Design review of an antibody Fv against the addiction module toxin RelE

Target, RelE from Candidatus Roizmanbacteria: MYSIYLYKSRTDRPIIEKFIDSMDKDMQVRVRNAMRLLQTYGLVLLHNDFVRKIHQHPDIYELRLKGSIHIRLLFFLYNHSSFVIVHGYIKKSQKLPRRDIDIALKRVREFE

Starting Fv, with VH and VL each numbered sequentially: VH: QVQLQQSGPELVRPGASVKMSCKASGYTITIRPIHWVKQRPGQALEWIGMIFQHYDKLTLNQKFRGKATLNVDKSSNTAYMQLSSLTSEDSAVYYCARLDVKKHYWGQGTTLTVSS VL: DIQMTQSPASLSASVGETVTITCRASENIGSQLTWYQQKQGKSPQLLVYNAKSLAEGVPSRFSGSGSGTQFSLKINSLQPEDFGGYFCQHETPTSLTFGGGTKLEVK

Modelled complex:
Amino acid sequence: MYSIYLYKSRTDRPIIEKFIDSMDKDMQVRVRNAMRLLQTYGLVLLHNDFVRKIHQHPDIYELRLKGSIHIRLLFFLYNHSSFVIVHGYIKKSQKLPRRDIDIALKRVREFE
Amino acid sequence: QVQLQQSGPELVRPGASVKMSCKASGYTITIRPIHWVKQRPGQALEWIGMIFQHYDKLTLNQKFRGKATLNVDKSSNTAYMQLSSLTSEDSAVYYCARLDVKKHYWGQGTTLTVSS
Amino acid sequence: DIQMTQSPASLSASVGETVTITCRASENIGSQLTWYQQKQGKSPQLLVYNAKSLAEGVPSRFSGSGSGTQFSLKINSLQPEDFGGYFCQHETPTSLTFGGGTKLEVK
Repeated sequence: MYSIYLYKSRTDRPIIEKFIDSMDKDMQVRVRNAMRLLQTYGLVLLHNDFVRKIHQHPDIYELRLKGSIHIRLLFFLYNHSSFVIVHGYIKKSQKLPRRDIDIALKRVREFE
Repeated sequence: QVQLQQSGPELVRPGASVKMSCKASGYTITIRPIHWVKQRPGQALEWIGMIFQHYDKLTLNQKFRGKATLNVDKSSNTAYMQLSSLTSEDSAVYYCARLDVKKHYWGQGTTLTVSS
Repeated sequence: DIQMTQSPASLSASVGETVTITCRASENIGSQLTWYQQKQGKSPQLLVYNAKSLAEGVPSRFSGSGSGTQFSLKINSLQPEDFGGYFCQHETPTSLTFGGGTKLEVK
């Protein structure tokens, strides 16, 4: 069992909440259900298509949702029992999302 | 270099209260949970609770409700634990700790002796 | 709450021997198990995280194994500096639970 925190900027902006709220209701439900799976199982989800590792040193993971749009939530393991979701984006191509990884890296480093 | 420096040993009478400190250096104390842990001589470690100021989270072990109070002072970069209504059972070494996944940072411990 | 049962409580061994310490969780915790070393009069130090991963600077003679409810810490070819206390730990969002500890003493 894990806690999931959503990234808060230095100015306390609810960036991740706004990203989720920008979606239709069906996708919001699916995002929340995917977060519940992460909360329950954690990094065991690396053994299937729901989670993959996208960066090392620091370790950053990607929660993957498929459907009418392809949602990605970038997160890291904050301690042994908590994740912080630091970035969300819509995947539009097969290319490595360098810009999105860089955003996530900057936000993860705020907690170092 | 992240370090946690704890306050010195305490000798107190039963029924009193004591307040211990844990000063962080090398990072801002509010951005990570700070845990408090009790260890009586020859005994296992016992978790007291944690405070995570950035997300306004405070969690206590049920055993320590009414006994321990946790606070963080951002301006001095220091965490505090107050123990109340002291008895001989409270005599122990108390640690503060930051417990990241791959690295742990422990204070050196504060020895509390409750003596009549 | 999840209970962590550690065995043995004490263990005598000689330099060069191989020893194994076990930890059992009262329910399935996956790989969410941490091992610590604590030398007398010192703060605990991280040895193994996530059941099997060695912390930075930990010698390769240490190894962690197990998942679910059964976990082991193995120390190959004991060195003089390895004698001391060892304990397992599990963390949830609401608690840290420690094993009872194993005292590893020189024979």

All structures and binding changes here are computed predictions, not measurements.

Trial 1. The mutations are VH Lys102→Arg and VL Glu91→Asn. The lysine forms a salt bridge with target Asp59, while the glutamate lies against target His80 and Ser81 and hydrogen-bonds to the latter. Predicted affinity falls, so the starting design remains the parent. Arginine keeps the salt bridge and asparagine the hydrogen bond, but the packing against Ser81 goes. The shorter VL side chain may fit less closely, though neither mutation is tested alone.

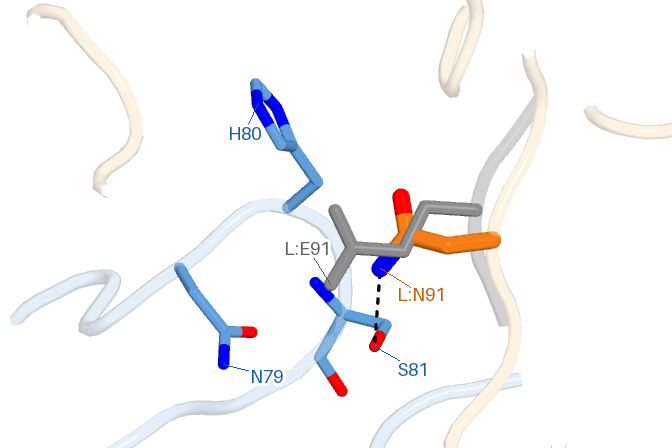
VL Glu91→Asn beside target Asn79, His80 and Ser81, with the old side chain gray, the new one orange and target residues blue. These views use one predicted model apiece and draw its polar contacts as dashes; some don't hold up in repeat predictions, and the text doesn't count them.

Trial 2. VH Lys57→Arg changes a CDR-H2 residue resting on target Tyr5, and VL Lys52→Asn changes a CDR-L2 residue with no lasting target contact. Predicted affinity is essentially unchanged, and the parent stays. Arginine hydrogen-bonds to Tyr5, apparently an even trade for the packing, while asparagine finds no steady partner.

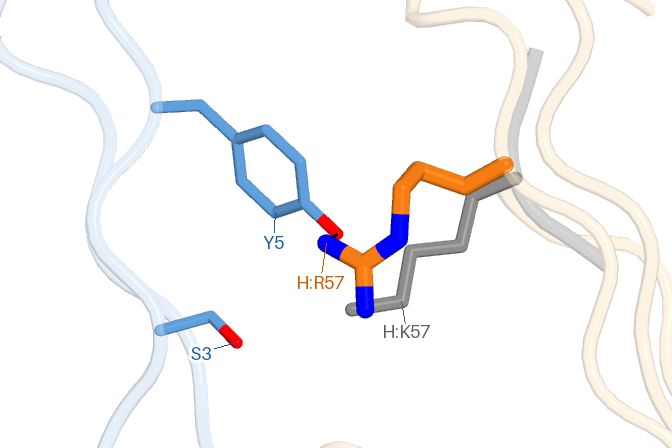
VH Lys57→Arg near target Ser3 and Tyr5.

Trial 3. VH Tyr55→Phe, VH Lys57→Arg and VL Glu91→Ser come together. The tyrosine, in CDR-H2, sits against target Tyr5 and Lys8 and hydrogen-bonds to the Leu6 backbone; the lysine meets target Tyr5, and the glutamate target His80 and Ser81. The result is a large predicted loss. The variant cannot be placed reliably on the target, so there are no contacts to explain why.

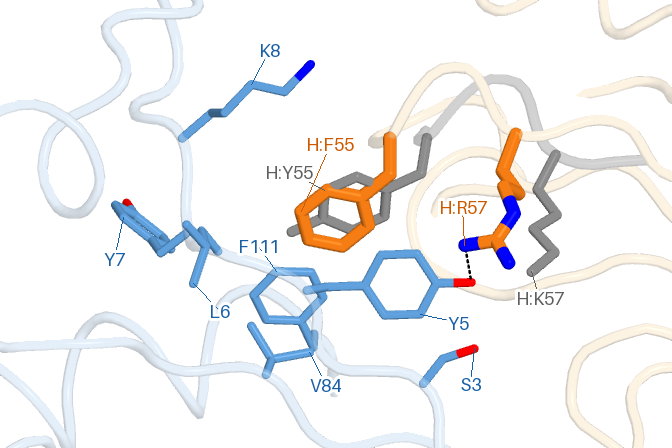
VH Tyr55→Phe and Lys57→Arg with target Tyr5, Leu6 and Lys8.

Trial 4. VH Tyr55→Phe and VH Lys102→Arg, which alter the partners of target Leu6 and Asp59, accompany VL Pro93→Asp. This CDR-L3 proline nestles against target Met1, Tyr2, Ser3 and Ser81. The variant is predicted to bind more weakly. Phenylalanine loses the Leu6 bond but reaches target Val84 and Phe111, arginine keeps the salt bridge, and aspartate touches only Ser3. Exchanging the proline ring for a charged group is a plausible cost.

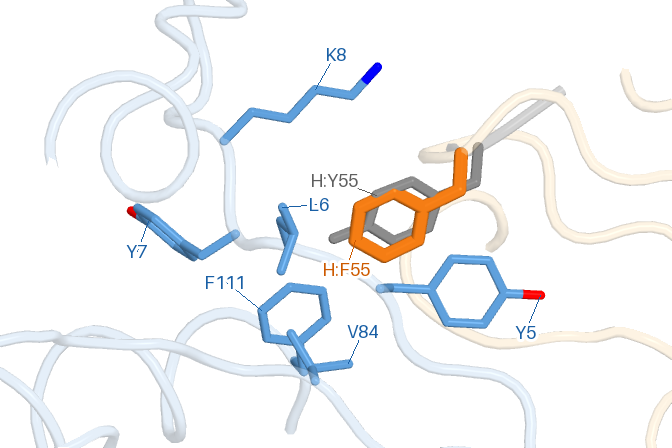
VH Tyr55→Phe among target Tyr5, Lys8, Val84 and Phe111.

Trial 5. This trial combines VH Arg32→Gln, VL Asn50→Arg and VL Pro93→Met. VH Arg32, in CDR-H1, rests on target Tyr78 and hydrogen-bonds to the backbones of Tyr78 and Phe111. VL Asn50 grazes target His80, and the proline covers the target's N-terminus. Predicted affinity falls sharply. No dependable binding geometry emerges, and the loss cannot be assigned to one mutation.

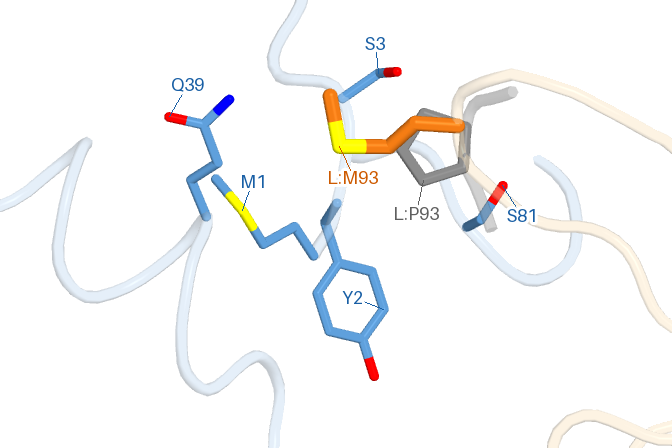
VL Pro93→Met beside target Met1, Tyr2, Ser3 and Ser81.

Trial 6. The mutations are VH Pro33→Asp, VH Tyr55→Phe and VL Gln32→Asn. The CDR-H1 proline leans on target Tyr78, the tyrosine bonds to the target Leu6 backbone, and the CDR-L1 glutamine bonds to the target His80 backbone. Predicted affinity rises, and this variant becomes the parent. Aspartate keeps the Tyr78 packing and adds side-chain and backbone hydrogen bonds to it. Phenylalanine contacts target Tyr5, Leu6, Lys8 and Phe111. The new asparagine hardly reaches His80, though VL Asn50 now bonds to it, and VH Lys102 loses its salt bridge. Better polar pairing around Tyr78 may contribute, but the gain belongs to the combination.

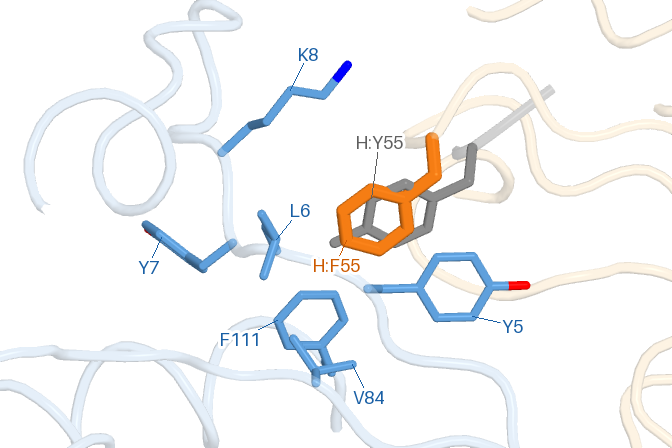
VH Tyr55→Phe with target Tyr5, Leu6, Lys8 and Phe111.

Trial 7. CDR-L3 receives VL Glu91→Asp and VL Pro93→Phe. In this parent the glutamate bonds to target Asn79 and Ser81 and lies against His80 and Ser81, while the proline touches target Tyr2, Ser3 and Ser81. The variant is predicted to bind more tightly, and both mutations carry forward. Aspartate hydrogen-bonds to His80, as VL Asn32 now does too. Phenylalanine rests on Ser3 and Ser81, and its backbone takes over the Ser81 bond from VL Thr92. Closer engagement of His80 may account for the gain.

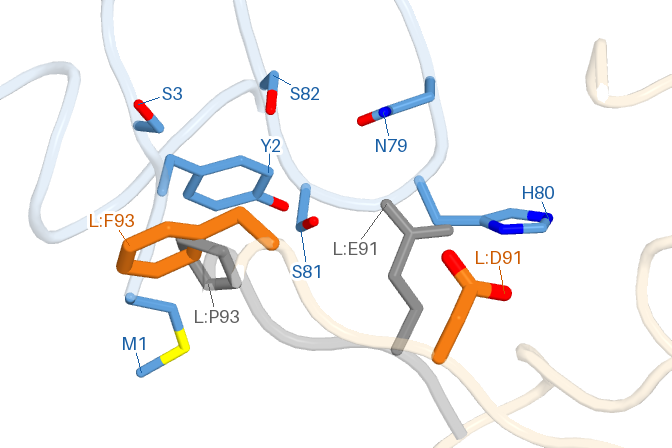
VL Pro93→Phe and Glu91→Asp near target Ser3, His80 and Ser81.

Trial 8. VH Phe52→Asn joins VL Asp91→Ser and the reversion VL Phe93→Pro. VH Phe52, in CDR-H2, lies against target Tyr5 and Tyr78; the aspartate bonds to target His80, and VL Phe93 meets target Ser3 and Ser81. The set is predicted to stabilize the complex and gives the new parent. Asparagine hydrogen-bonds to Tyr78, while VH Asp33 switches to target Asn79. Serine only brushes His80 and Ser81, and proline again covers target Met1, Tyr2, Ser3 and Ser81. The rearranged polar network and broader N-terminal packing probably outweigh the contacts given up.

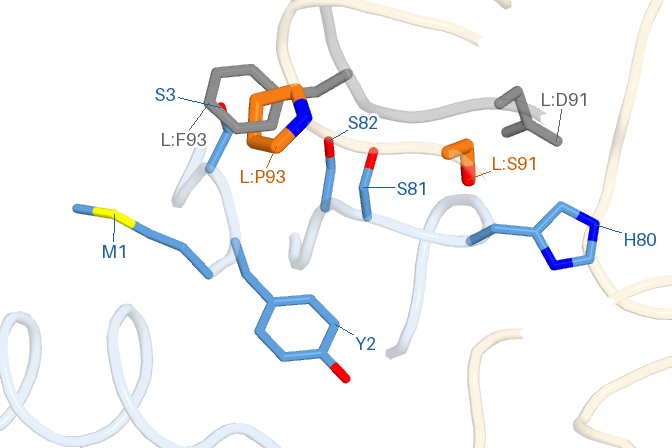
VL Phe93→Pro and Asp91→Ser with target Met1, Tyr2, Ser3, His80 and Ser81.

Trial 9. VH His54→Asp is paired with VL Ser91→Ala. The CDR-H2 histidine contacts target Lys8 and Phe111 and bonds to Lys8 through its backbone; the serine lightly touches target His80 and Ser81. Predicted affinity is much lower, and the complex has no trustworthy pose. An acid might seem suited to Lys8, but it could be a poor substitute for a ring against Phe111. Losing the serine hydroxyl may also matter.

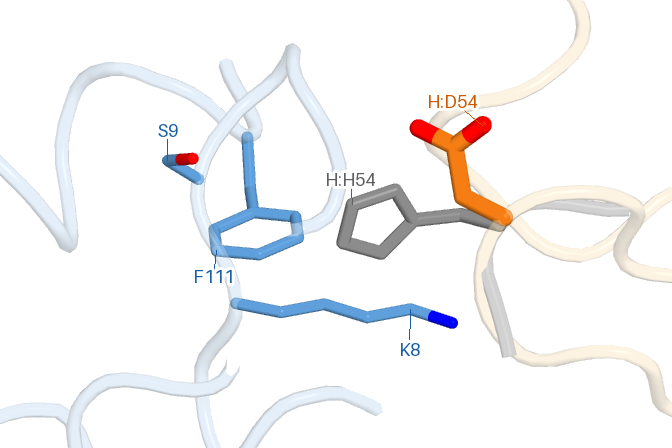
VH His54→Asp, superimposed on the parent's pose, near target Lys8, Ser9 and Phe111.

Trial 10. VH takes Tyr27→Ile, Arg32→Ser and Phe55→Leu. The tyrosine grazes target Glu112, the arginine bonds to the target Tyr78 and Phe111 backbones, and the phenylalanine now sits among target Tyr5, Tyr78, Val84 and Phe111. A large predicted loss follows, with the binding geometry left uncertain. Leucine may cover this largely aromatic patch less well, and serine may be too short to replace the arginine's bonds.

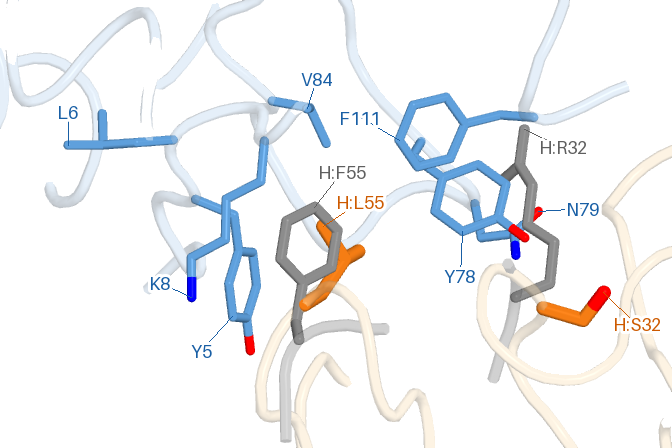
VH Phe55→Leu and Arg32→Ser with target Tyr5, Tyr78, Val84 and Phe111.

Trial 11. The mutations are VH Ile31→Phe, VH Asn52→Lys and VL Pro93→Leu. The isoleucine touches target Phe111 and bonds through its backbone to Tyr78, the asparagine also bonds to Tyr78, and the proline covers the target's N-terminus. The variant is predicted to bind far more weakly. Phenylalanine gains target Arg10 and Glu110, but lysine lies on target Tyr5 and Tyr78 without a hydrogen bond, and leucine misses target Met1 and Ser3. In CDR-H3, VH Asp100 and His104 lose their bonds to target His80. The added contacts seem unable to repay these losses.

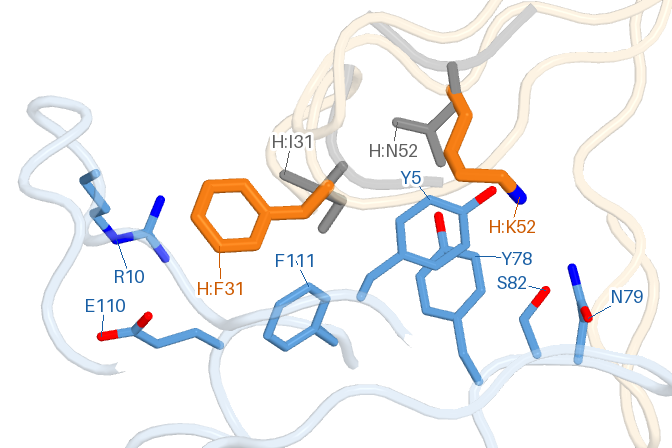
VH Ile31→Phe and Asn52→Lys near target Tyr5, Arg10, Tyr78 and Phe111.

Trial 12. VH Phe55→Ser, Asp56→Gln and Arg98→Lys are made together. The phenylalanine occupies the patch around target Val84, whereas the aspartate only skims target Lys8 and the arginine target Phe111 and Glu112. The set is predicted to destabilize the complex greatly, and no reliable pose results. Putting a small polar residue against a hydrophobic surface is the likeliest cause, although the other mutations could disturb the loops.

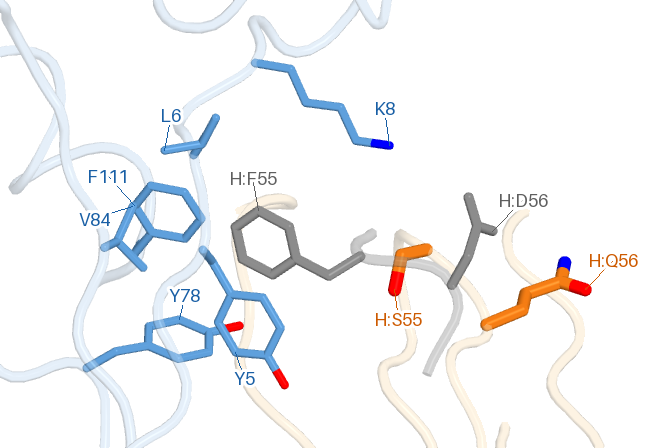
VH Phe55→Ser and Asp56→Gln, overlaid on the parent's pose, with target Tyr5, Lys8, Val84 and Phe111.

Trial 13. This trial makes VH Thr28→Ile, VH Asn52→Pro and VL Ser91→Gln. The threonine has no steady partner, the asparagine bonds to target Tyr78, and the serine brushes target His80 and Ser81. Predicted affinity falls steeply. Glutamine packs against His80 and Ser81 and bonds to Ser81, but neither isoleucine nor proline holds a target contact. The backbone bonds from VH Ile31 to target Tyr78 and from VH His54 to target Lys8 also vanish, suggesting that proline distorts CDR-H2 and its surroundings.

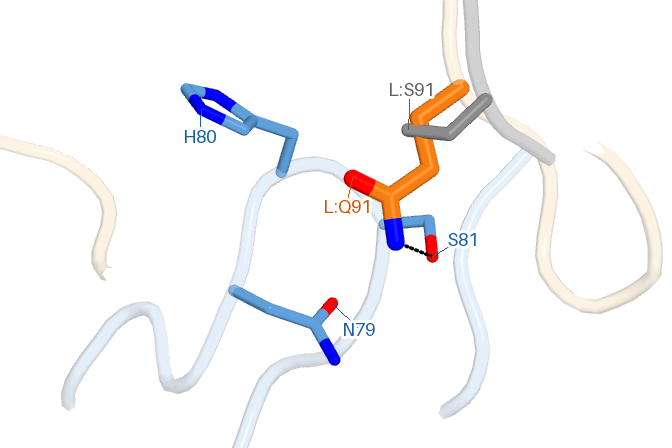
VL Ser91→Gln beside target Asn79, His80 and Ser81.

Trial 14. VH Ile31→Phe, Asp33→Glu and Lys57→Tyr replace side chains that meet target Phe111, Asn79 and Tyr5, respectively. Predicted affinity is lower. Each replacement keeps that contact, and phenylalanine adds target Arg10 and Glu110. However, VH Asp100, VH His104 and VL Asn32 all lose hydrogen bonds to target His80, so the larger side chains may shift how the Fv sits.

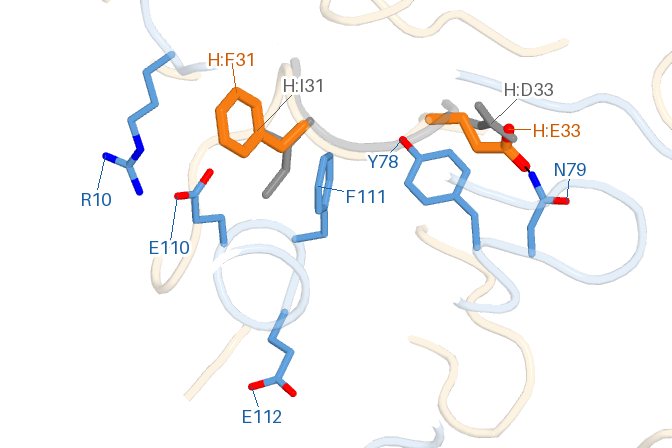
VH Ile31→Phe and Asp33→Glu with target Arg10, Asn79, Glu110 and Phe111.

Trial 15. The VH mutations are Arg32→Met, His54→Trp and Phe55→Ile. The arginine bonds to the target Tyr78 and Phe111 backbones, the histidine meets target Lys8 and Phe111, and the phenylalanine covers the patch around target Val84. The predicted loss is large. Methionine keeps packing but makes no hydrogen bonds. Tryptophan spreads over the phenylalanine's former patch, isoleucine touches only target Tyr5, and the His80 bonds lost in trial 14 go again. A bigger ring next door apparently cannot compensate.

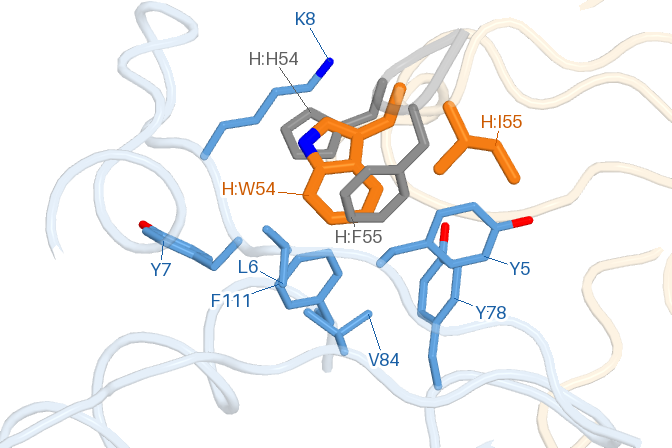
VH His54→Trp and Phe55→Ile among target Tyr5, Lys8, Tyr78, Val84 and Phe111.

Trial 16. VH Arg32→Gln accompanies VL Ser91→Asn and VL Pro93→Thr. The arginine holds the target Tyr78 and Phe111 backbones, the serine grazes target His80 and Ser81, and the proline spans the target's N-terminus and Ser81. Binding is predicted to be much weaker. Glutamine bonds to the Tyr78 backbone and target Asn79, asparagine rests on His80, and threonine retains only target Met1 and Tyr2. The CDR-H3 links to target Asp59 and its hydrogen bonds to His80 are lost, perhaps because the altered CDR-L3 seats the Fv differently.

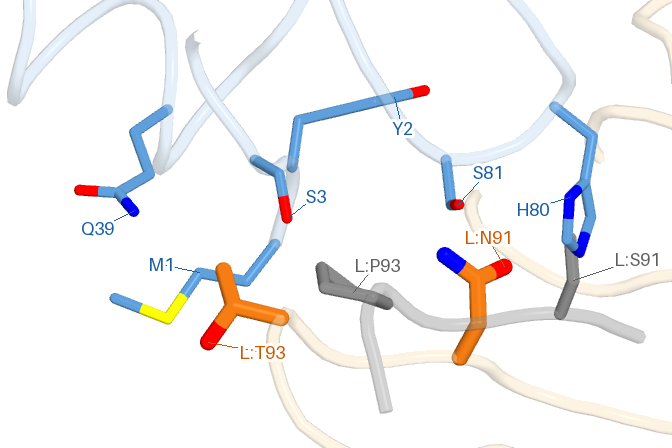
VL Pro93→Thr and Ser91→Asn near target Met1, Tyr2, His80 and Ser81.

Trial 17. VH Lys57→Pro, VH Leu99→Ala and VL Ser91→Gly are combined. The lysine lies on target Tyr5, while the CDR-H3 leucine and the serine make only glancing contact around target His80. Predicted affinity is far lower, and the Fv has no well-defined placement. Proline restricts a backbone, glycine loosens it and alanine removes bulk, so altered loop shape is a possible but unconfirmed cause.

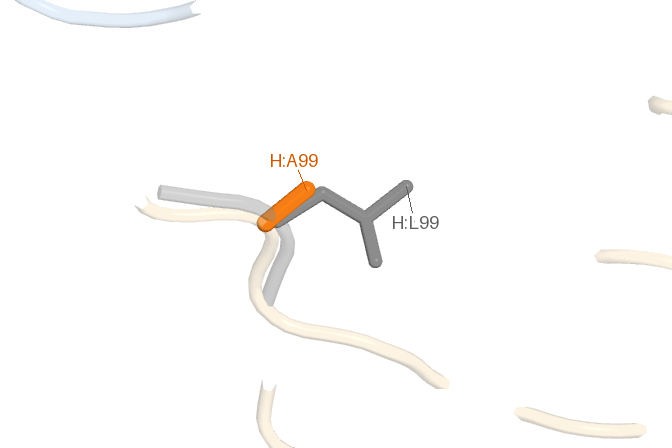
VH Leu99→Ala, superimposed on the parent's pose, with no target residue near enough to draw.

Trial 18. VH Arg32→Gln is paired with VL Thr34→Ile. The arginine bonds to the target Tyr78 and Phe111 backbones, and the CDR-L1 threonine scarcely reaches target His80. Predicted affinity stays about level, and the parent is kept. Glutamine retains the Tyr78 packing and the Phe111 bond, while isoleucine gains packing on His80 and VH Val101 loses it. Arginine thus appears replaceable here, which points toward the VL mutations in trials 5 and 16, unless isoleucine is masking a cost.

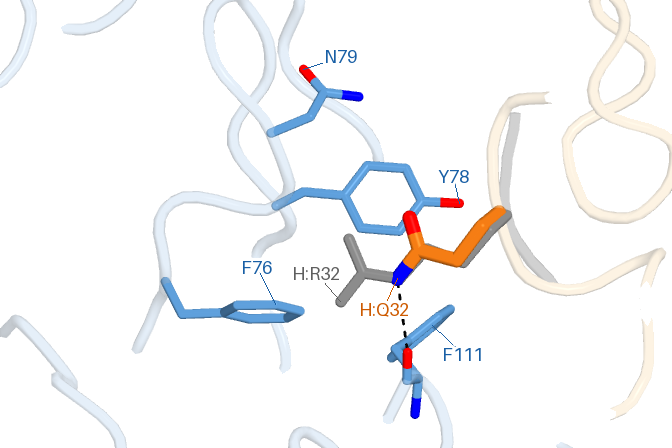
VH Arg32→Gln with target Phe76, Tyr78, Asn79 and Phe111.

The best design is the one from trial 8, predicted to bind far more tightly than the start. It carries VH Pro33→Asp, Phe52→Asn and Tyr55→Phe with VL Gln32→Asn and Glu91→Ser, and its interface is modelled with confidence.

Final Fv: VH: QVQLQQSGPELVRPGASVKMSCKASGYTITIRDIHWVKQRPGQALEWIGMINQHFDKLTLNQKFRGKATLNVDKSSNTAYMQLSSLTSEDSAVYYCARLDVKKHYWGQGTTLTVSS VL: DIQMTQSPASLSASVGETVTITCRASENIGSNLTWYQQKQGKSPQLLVYNAKSLAEGVPSRFSGSGSGTQFSLKINSLQPEDFGGYFCQHSTPTSLTFGGGTKLEVK

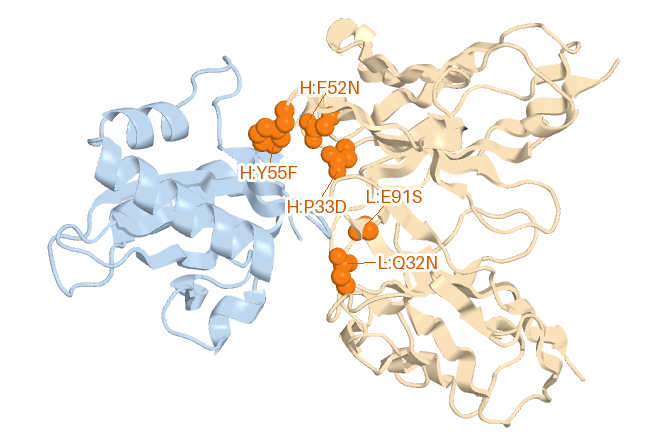
The whole final complex, with the target pale blue, the binder pale orange and side chains that differ from the start as orange spheres.

The predictions favor an aromatic ring at VH 55, with phenylalanine covering target Tyr5, Tyr78, Val84 and Phe111, and VH His54 beside it against target Lys8. They favor short polar side chains nearby, VH Asp33 for target Asn79 and VH Asn52 for target Tyr78, plus a long hydrogen-bond donor at VH 32 to reach the target backbone. Target His80 is held by VH Asp100, Val101 and His104 and by VL Asn32, and the loss of its hydrogen bonds repeatedly accompanies lower predicted affinity. The salt bridge from VH Lys102 to target Asp59 seems less critical, since one predicted gain comes without it. At VL 93, proline covers the target's N-terminus most fully, though phenylalanine also appears in a predicted gain. Serine or aspartate can serve at VL 91, depending on the accompanying residues.

The predictions disfavor sets that put nonaromatic residues at VH 55, proline at VH 52 or 57, phenylalanine at VH 31 or tryptophan at VH 54, or aspartate, methionine, leucine or threonine at VL 93. All these preferences are inferred from combined mutations, and context matters: VH Phe55 and VL Ser91 occur together both in a large predicted loss and in the best design.